A surface that mixes carboxylates with aromatic rings sets a binding partner two chemical tasks at once: it must compensate charged groups for the water they lose, and it must fit closely against the nonpolar groups between them. The site considered here, on a DUF5072 domain-containing protein from Bacilli, is such a surface. Its strands display tyrosine, phenylalanine, histidine and glutamate, and its loops are rich in aspartate.

The target sequence is: MIKKLSFTTVLAAVIKTVKAGTELECYDLVPSDEDYPYYAAEIIGQIPDPSKTMWKERYQIVIHAFADGSNGSVALFEIIDNLAEAMTMAIELPAGYELIMQTPTGVQQIYDEADGSKHAIMGYDFTIFYGFKTKI

The starting binder, a nanobody (VHH), is: QVKLQQSGGGLVQPGGSLRLSCAASESIASFDKLGWYRQAPGNQRELVATIGGKGKTTYADSVKGRFTISRDNAKNTVYLQMNNLEPGDTAVYYCNLQRREPSFRLYEYWGQGTQVTVSS

The predicted pose of the binder on its target:
Amino acid sequence: MIKKLSFTTVLAAVIKTVKAGTELECYDLVPSDEDYPYYAAEIIGQIPDPSKTMWKERYQIVIHAFADGSNGSVALFEIIDNLAEAMTMAIELPAGYELIMQTPTGVQQIYDEADGSKHAIMGYDFTIFYGFKTKI
Amino acid sequence: QVKLQQSGGGLVQPGGSLRLSCAASESIASFDKLGWYRQAPGNQRELVATIGGKGKTTYADSVKGRFTISRDNAKNTVYLQMNNLEPGDTAVYYCNLQRREPSFRLYEYWGQGTQVTVSS
Repeated sequence: MIKKLSFTTVLAAVIKTVKAGTELECYDLVPSDEDYPYYAAEIIGQIPDPSKTMWKERYQIVIHAFADGSNGSVALFEIIDNLAEAMTMAIELPAGYELIMQTPTGVQQIYDEADGSKHAIMGYDFTIFYGFKTKI
Repeated sequence: QVKLQQSGGGLVQPGGSLRLSCAASESIASFDKLGWYRQAPGNQRELVATIGGKGKTTYADSVKGRFTISRDNAKNTVYLQMNNLEPGDTAVYYCNLQRREPSFRLYEYWGQGTQVTVSS
């Protein structure tokens, strides 16, 4: 029996890579009372993407960036750029799983928030191999 | 729609005390930041105090040591205790509640305002 990678494990791997590469916090649930800047990550979808010989899943993740807005968009754009650099490094997966593709899907939205902060949503897709198909 | 009903306020002599209340139509435990703002005639609205979901408080320099923000989740109410009031504290006071929705967007809600007047 072959198991695809859990949402929890994929999300944790993404969070680890973002934290290591940007040196900022990255949450799966933003806690109250946190000072800007920081990121948050969420899974928005999962799509089967097998080949003739391989079981693969494409995980769709967005990473939210939150920054102080007192100097306009400067702080937000800086952490968008830092995230893009960090995400040139592959996420780390447990044994038995292989990262086939890690693809940025772009800046999806930029918002001004009620507290004057700036908020961006960046998309990333991860195609992960989890086993070979059998002929039986 | 979240609704905020303010109470308290009124006329007080210098050195006096007042407690402002802001009751929410929903649980205030769901909000990430609760606060009080004030606006004197001819001035812009300014921050007075905030209290976060974990209890972190902030105060404007002009009110530190005199004002205390607090929350009572059981009563869905946020309070501003104002001690040693000065004529410069005369303003309309507004409560403001902010909540991050599941979309990660931040929404805010305002109370109707409560007049505070400090004069002899």

All structures and binding outcomes described here come from computational prediction, and none is measured. Residues are numbered sequentially along each chain, without an antibody numbering scheme. Each trial modifies the best design so far, called the parent, and is compared with it.

At the start, the backbone of the binder's CDR2, from Gly53 to Lys56, hydrogen-bonds to target Asp33. In CDR1, Asp32 bonds to target Ser32. CDR3 covers the strands, with Phe104 resting on target Val30, Ala40, Glu42, His64 and Phe66.

Trial 1 combines p.Gln98Arg and p.Leu106Phe, both in CDR3. The double mutant is predicted to bind the target more avidly than the parent. Binder Gln98 only grazes target Asp115, whereas arginine forms a salt bridge with it. Binder Phe106 gives up the leucine's backbone hydrogen bond to target Glu113 and its contact with Asp115, and lies against target Phe66 and Glu113.

Other contacts shift too. Binder Lys33 gains a salt bridge to target Asp115, and binder Tyr37 and Lys54 settle against target Ala114 and Ser32, respectively. Binder Asp32 loses its bond to that serine, while binder Arg100 and Phe104 leave target Phe66. Charge pairing and aromatic packing may both contribute, but their shares cannot be separated. Both substitutions are carried forward.

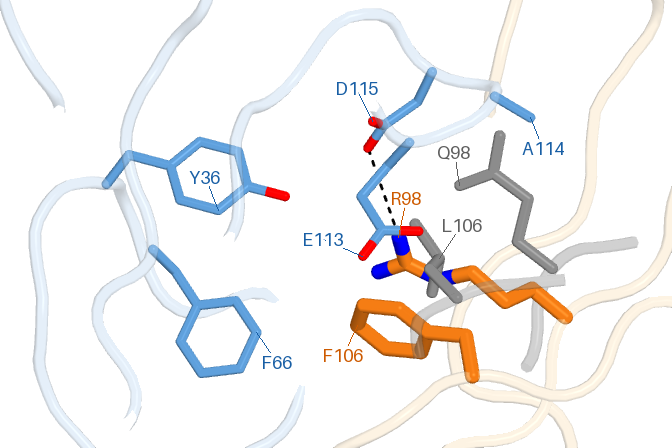
The p.Gln98Arg and p.Leu106Phe substitutions near target Phe66, Glu113 and Asp115, with old side chains gray, new ones orange and target residues blue. Each close-up shows one of several predicted models, with close polar atoms joined by dashes; a bond that most other predictions lack is treated as absent in the text.

Trial 2 makes p.Phe104Leu in CDR3. The predicted binding outcome, with the parent as the point of comparison, is a large loss. The parent's ring spreads across target Asp28, Val30, Ala40, Ala41, Glu42 and His64, while the leucine variant cannot be placed reliably on the target. Leucine is hydrophobic but branched, which suggests that this patch prefers a flat ring. The binder keeps Phe104.

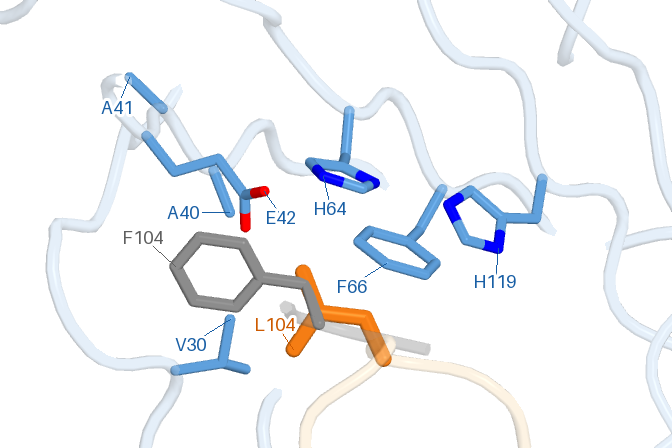
The p.Phe104Leu substitution among target Val30, Ala40, Glu42 and His64.

Trial 3 makes p.Lys33Glu in CDR1. The variant's predicted engagement with the target fades sharply. Binder Lys33 forms a salt bridge with target Asp115, and with glutamate no dependable complex emerges. Reversing the charge probably turns an attraction into a repulsion between carboxylates. The lysine stays.

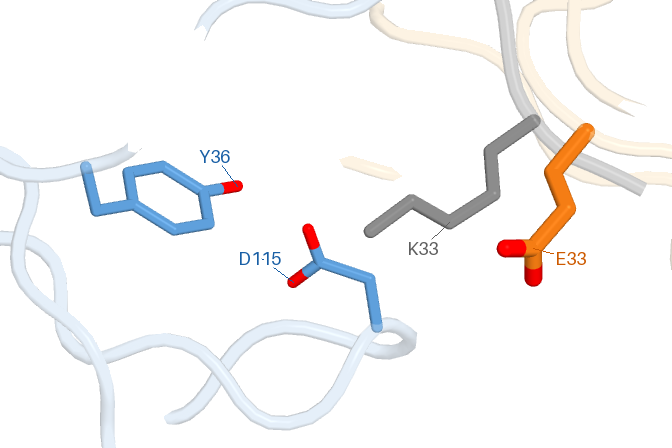
The p.Lys33Glu substitution with target Tyr36 and Asp115.

Trial 4 pairs p.Arg98Asn with p.Phe104Tyr in CDR3. This mutant is expected to bind far less avidly than the parent. Short, neutral asparagine cannot reproduce the arginine's salt bridge to target Asp115, and tyrosine adds a hydroxyl to a ring already surrounded by target residues such as Ala40 and His64. The variant's position is uncertain, and either change could be responsible. Neither is retained.

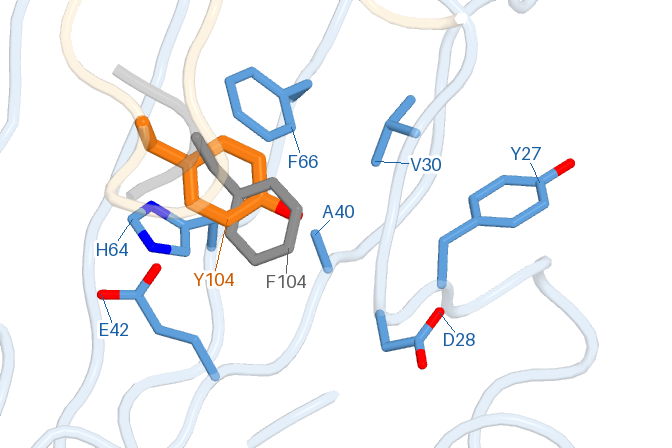
The p.Phe104Tyr substitution among target Asp28, Val30, Glu42 and His64.

Trial 5 makes p.Gly55Arg in CDR2. Relative to the parent, the computed outcome is a large loss of binding. Binder Gly55 belongs to the run of backbone that holds target Asp33, and the arginine variant finds no convincing fit. A positive charge near an aspartate might seem useful, but glycine permits backbone angles that other residues resist, and the loop may depend on them. The parent stands.

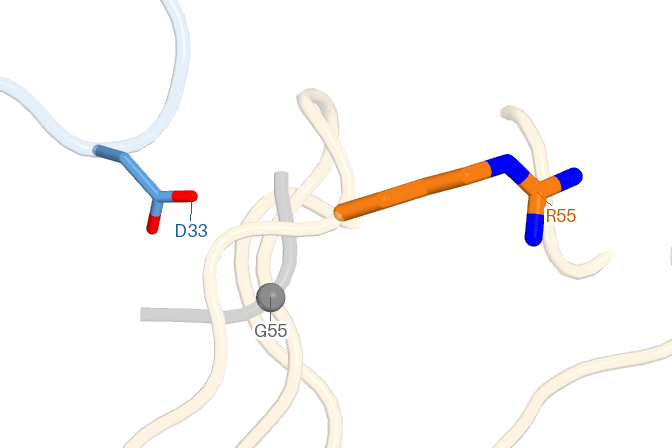
The p.Gly55Arg substitution beside target Asp33.

Trial 6 makes p.Asp32His in CDR1. Modelled engagement with the target falls steeply. Binder Asp32 makes only glancing contact with target Asp33, yet the histidine variant has no well-defined binding geometry. The contacts do not explain so large an effect. The aspartate is kept.

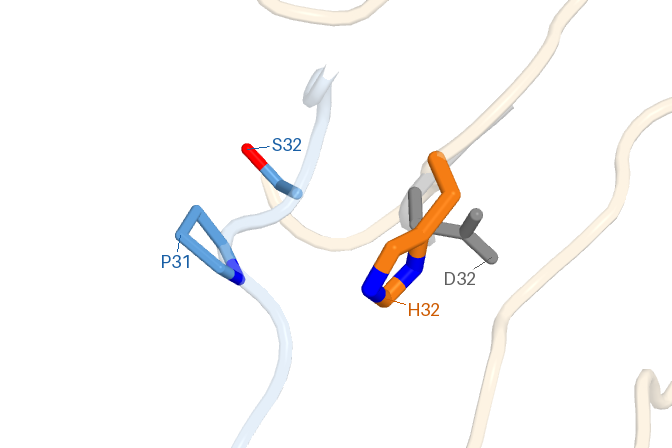
The p.Asp32His substitution with target Pro31 and Ser32.

Trial 7 combines p.Lys54Asn in CDR2 with p.Arg105Leu in CDR3. The mutant is predicted to bind much less avidly than the parent. Binder Lys54 lies against target Ser32 and Asp33 and bonds to the latter through its backbone, while binder Arg105 only brushes target Tyr111 and His119 in this parent. The variant yields no trustworthy contacts. Removing positive charge opposite an acidic surface may matter, although neither substitution is tested alone. Both are dropped.

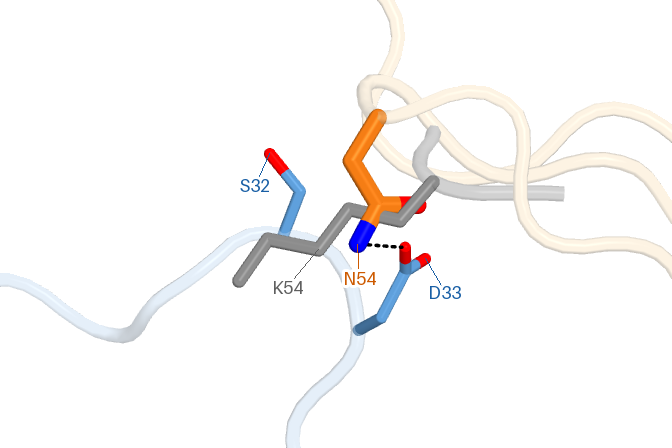
The p.Lys54Asn substitution beside target Ser32 and Asp33.

Trial 8 makes p.Arg100His in CDR3. Against the parent, the predicted result is a heavy loss. Binder Arg100 rests on target Val30 and hydrogen-bonds to target Tyr38, and with histidine the complex is left unresolved. Arginine offers a long aliphatic stem ending in hydrogen-bond donors, and the shorter histidine may be unable to serve both partners. Arg100 remains.

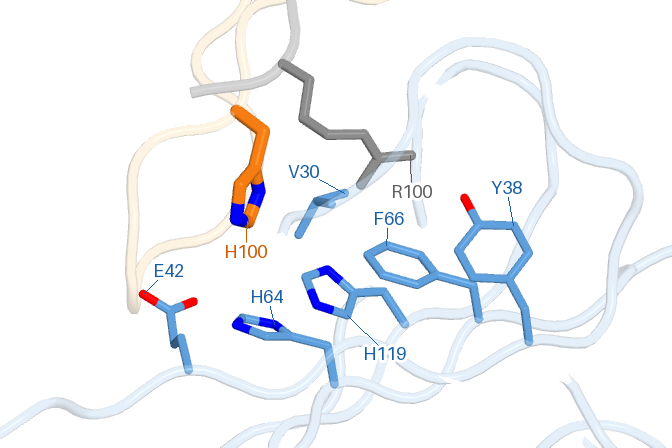
The p.Arg100His substitution among target Val30, Tyr38, His64 and Phe66.

Trial 9 makes p.Arg100Phe at the same position. This variant's computed engagement with the target also fades greatly, and no reliable arrangement is found. Phenylalanine could in principle pack against target Val30, but its side chain has no donor for target Tyr38. Taken with the histidine result, this suggests that a ring cannot replace the arginine's combination of reach, charge and hydrogen bonding. The parent is unchanged.

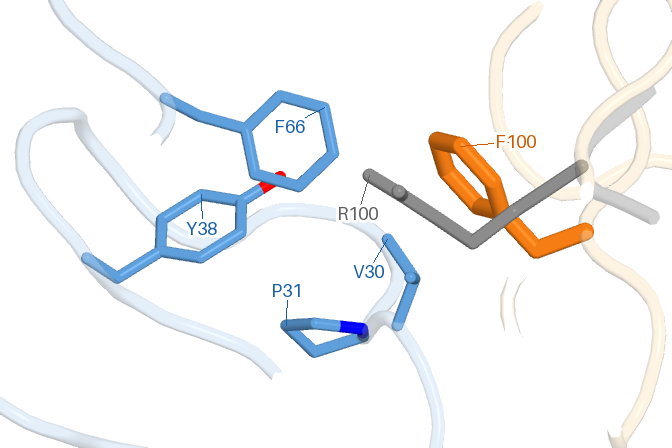
The p.Arg100Phe substitution with target Val30, Pro31, Tyr38 and Phe66.

Trial 10 pairs p.Lys54Leu with p.Lys56Tyr in CDR2. The mutant is expected to bind far less avidly than the parent. Both lysines lean on target Asp33 and bond to it through their backbones, and binder Lys56 also forms a salt bridge with target Asp35. The variant cannot be positioned with confidence. Stripping these charges from a loop that faces aspartates is a plausible cause, but the individual costs are unknown. Both lysines stay.

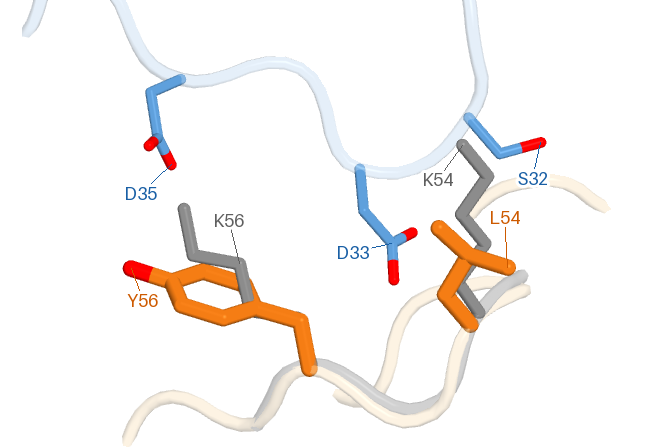
The p.Lys54Leu and p.Lys56Tyr variant laid onto the parent's pose, with target Ser32, Asp33 and Asp35.

Trial 11 makes p.Gly53Arg in CDR2. The modelled binding outcome is a large loss relative to the parent. Binder Gly53 supplies another backbone hydrogen bond to target Asp33, and no credible complex is obtained with arginine there. A long side chain probably crowds or reshapes the turn around the carboxylate. The glycine is retained.

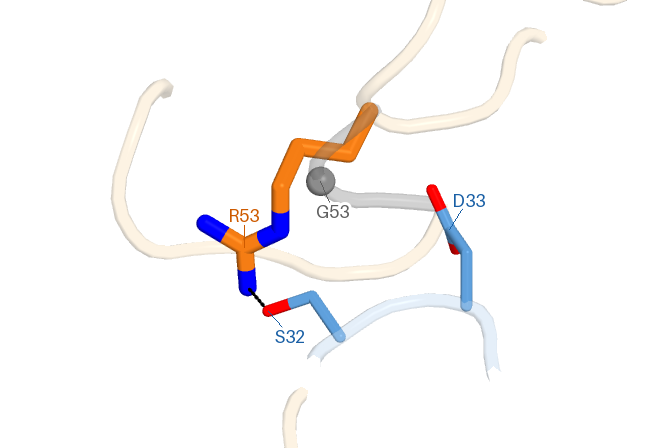
The p.Gly53Arg substitution beside target Ser32 and Asp33.

Trial 12 makes p.Gly55Leu in the same loop. Predicted engagement with the target weakens drastically. Where glycine bonds to target Asp33 through its backbone, leucine leaves the binder without a settled placement. Since a charged and a nonpolar replacement fare alike, bulk or backbone geometry is a likelier cause than charge. The binder keeps Gly55.

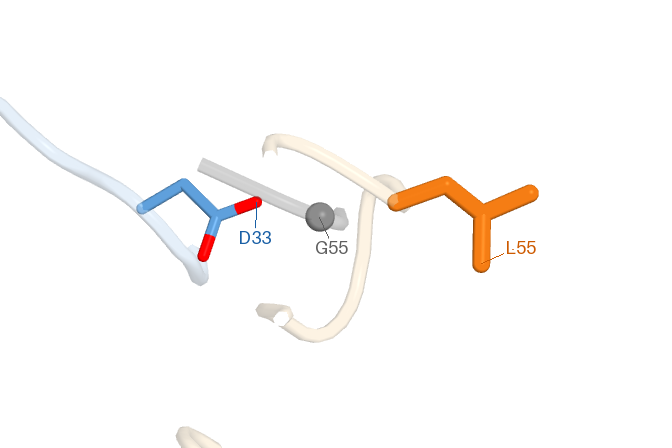
The p.Gly55Leu substitution beside target Asp33.

Trial 13 combines p.Phe104His and p.Arg105Val in CDR3. The mutant is predicted to bind far less avidly than the parent. Histidine brings a smaller, more polar ring to the patch around target Ala40 and His64. Valine puts a neutral, beta-branched residue where arginine lightly touches target Tyr111 and His119. With no dependable structure for the variant, the loss cannot be assigned to either change or to their interplay. The pair is discarded.

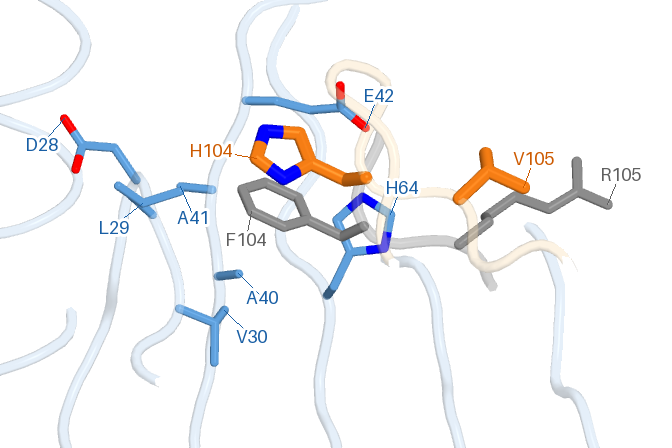
The p.Phe104His and p.Arg105Val variant laid onto the parent's pose, with target Asp28, Val30, Ala40 and His64.

Trial 14 makes p.Phe104Asp. Compared with the parent, the computed outcome is a severe loss, with no clear binding mode. Aspartate removes the ring that covers target Val30, Ala40 and His64, and would bring a carboxylate close to target Asp28 and Glu42. Lost packing and repulsion probably act together. The parent stands.

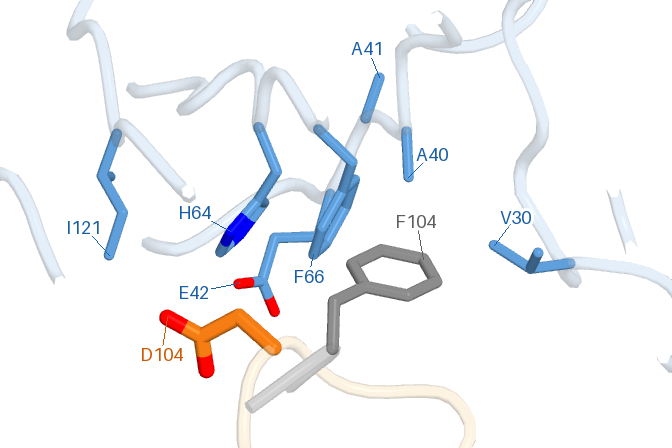
The p.Phe104Asp variant laid onto the parent's pose, with target Val30, Ala40, Glu42 and His64.

Trial 15 makes p.Glu108Asn in CDR3. The variant's predicted engagement with the target intensifies. In the parent, binder Glu108 holds its negative charge close to that of target Glu113. Asparagine is neutral and merely skims target Ala114. The benefit therefore appears to come from relieving a repulsion, which can improve an interface without adding a bond. This variant becomes the parent.

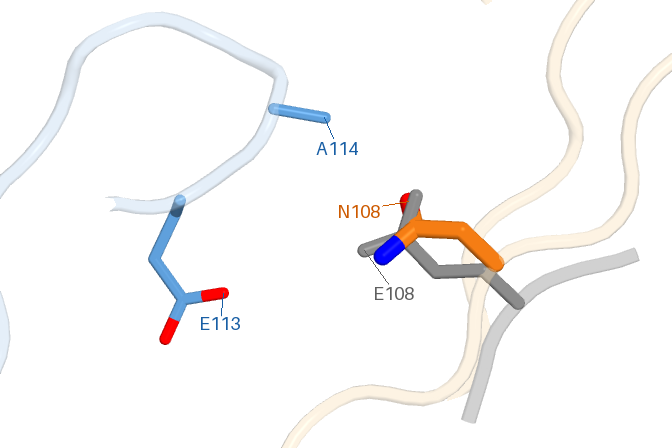
The p.Glu108Asn substitution with target Glu113 and Ala114.

Trial 16 makes p.Arg105Asp in CDR3. The mutant is expected to bind about as well as the parent does. In this parent, binder Arg105 both hydrogen-bonds to target Tyr111 and lies against it. Aspartate keeps a hydrogen bond but loses the packing, while binder Phe104 gains contact with target Ala41. Tolerance of a charge reversal suggests that a cation is dispensable here, at least in this background. With no advantage to the change, Arg105 stays.

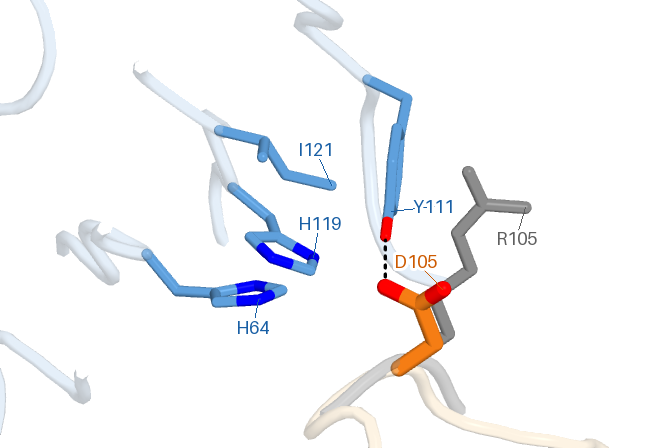
The p.Arg105Asp substitution among target His64, Tyr111, His119 and Ile121.

Trial 17 makes p.Phe104His alone. The predicted binding outcome, set against the parent, is a gain. Phenylalanine contacts target Val30, Ala40, Glu42 and His64. Histidine preserves the packing against Ala40 and His64 and adds a hydrogen bond to the backbone of target Asp28. Imidazole seems to suit this partly polar patch by being both flat and able to hydrogen-bond.

The same substitution is part of the large loss in trial 13, where it accompanies p.Arg105Val and the binder still carries Glu108. Either difference could account for the contrast, so a poor double mutant need not rule out its components. His104 is carried forward.

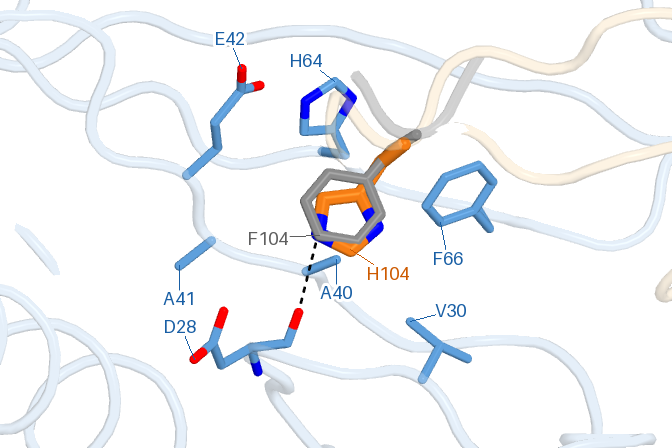
The p.Phe104His substitution among target Asp28, Val30, Ala40 and His64.

Trial 18 makes p.Lys54Arg in CDR2. Modelled engagement with the target remains about steady. Arginine reproduces the lysine's packing against target Ser32 and Asp33 and its backbone hydrogen bond to Asp33. Either long, positive side chain apparently serves, and the parent keeps Lys54.

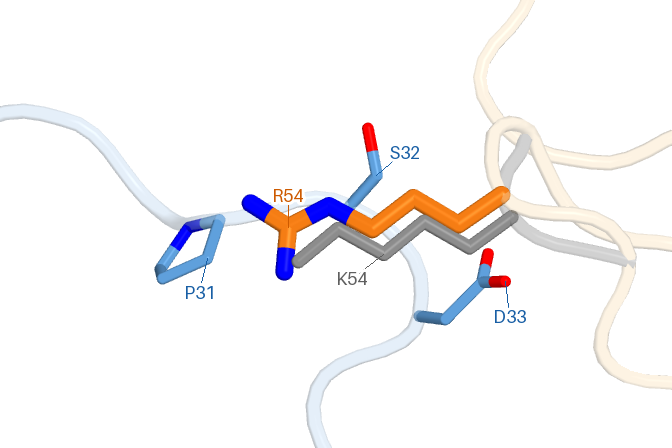
The p.Lys54Arg substitution with target Pro31, Ser32 and Asp33.

The best design overall is that of trial 17, which carries p.Gln98Arg, p.Phe104His, p.Leu106Phe and p.Glu108Asn. It is predicted to bind far better than the starting nanobody, and its interface is modelled with confidence.

Its sequence is: QVKLQQSGGGLVQPGGSLRLSCAASESIASFDKLGWYRQAPGNQRELVATIGGKGKTTYADSVKGRFTISRDNAKNTVYLQMNNLEPGDTAVYYCNLRRREPSHRFYNYWGQGTQVTVSS

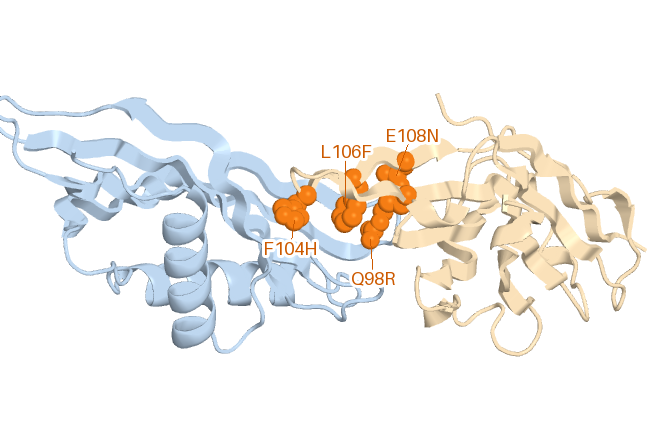
The final complex, with the target pale blue, the binder pale orange and the side chains that differ from the start as orange spheres.

The predictions favor a binder that meets each of the target's acidic loops with complementary chemistry. Opposite target Asp33 and Asp35, they favor a CDR2 that hydrogen-bonds through its backbone, with glycine at 53 and 55, lysine or arginine at 54, and a salt-bridging lysine at 56. Opposite target Asp115, they favor the positive charges of binder Lys33 and Arg98, while framework Tyr37 and Trp110 pack against target Ala114.

Across the strands, the favored binder has arginine at 100 to span target Val30 and Tyr38. At 104 it has a flat ring, with histidine, which also bonds to the target's backbone, the best of those tried. Binder Phe106 covers target Phe66 and Glu113, although its benefit is seen only together with Arg98. Neutral asparagine is preferred at binder position 108, and position 105 accepts arginine or aspartate, each bonding to target Tyr111.

The predictions disfavor bulky replacements for the CDR2 glycines, rings at binder position 100, leucine at 104, and carboxylates at 33, 104 or 108, where they face the target's own. They also favor keeping binder Asp32 over histidine, even though it scarcely meets the target.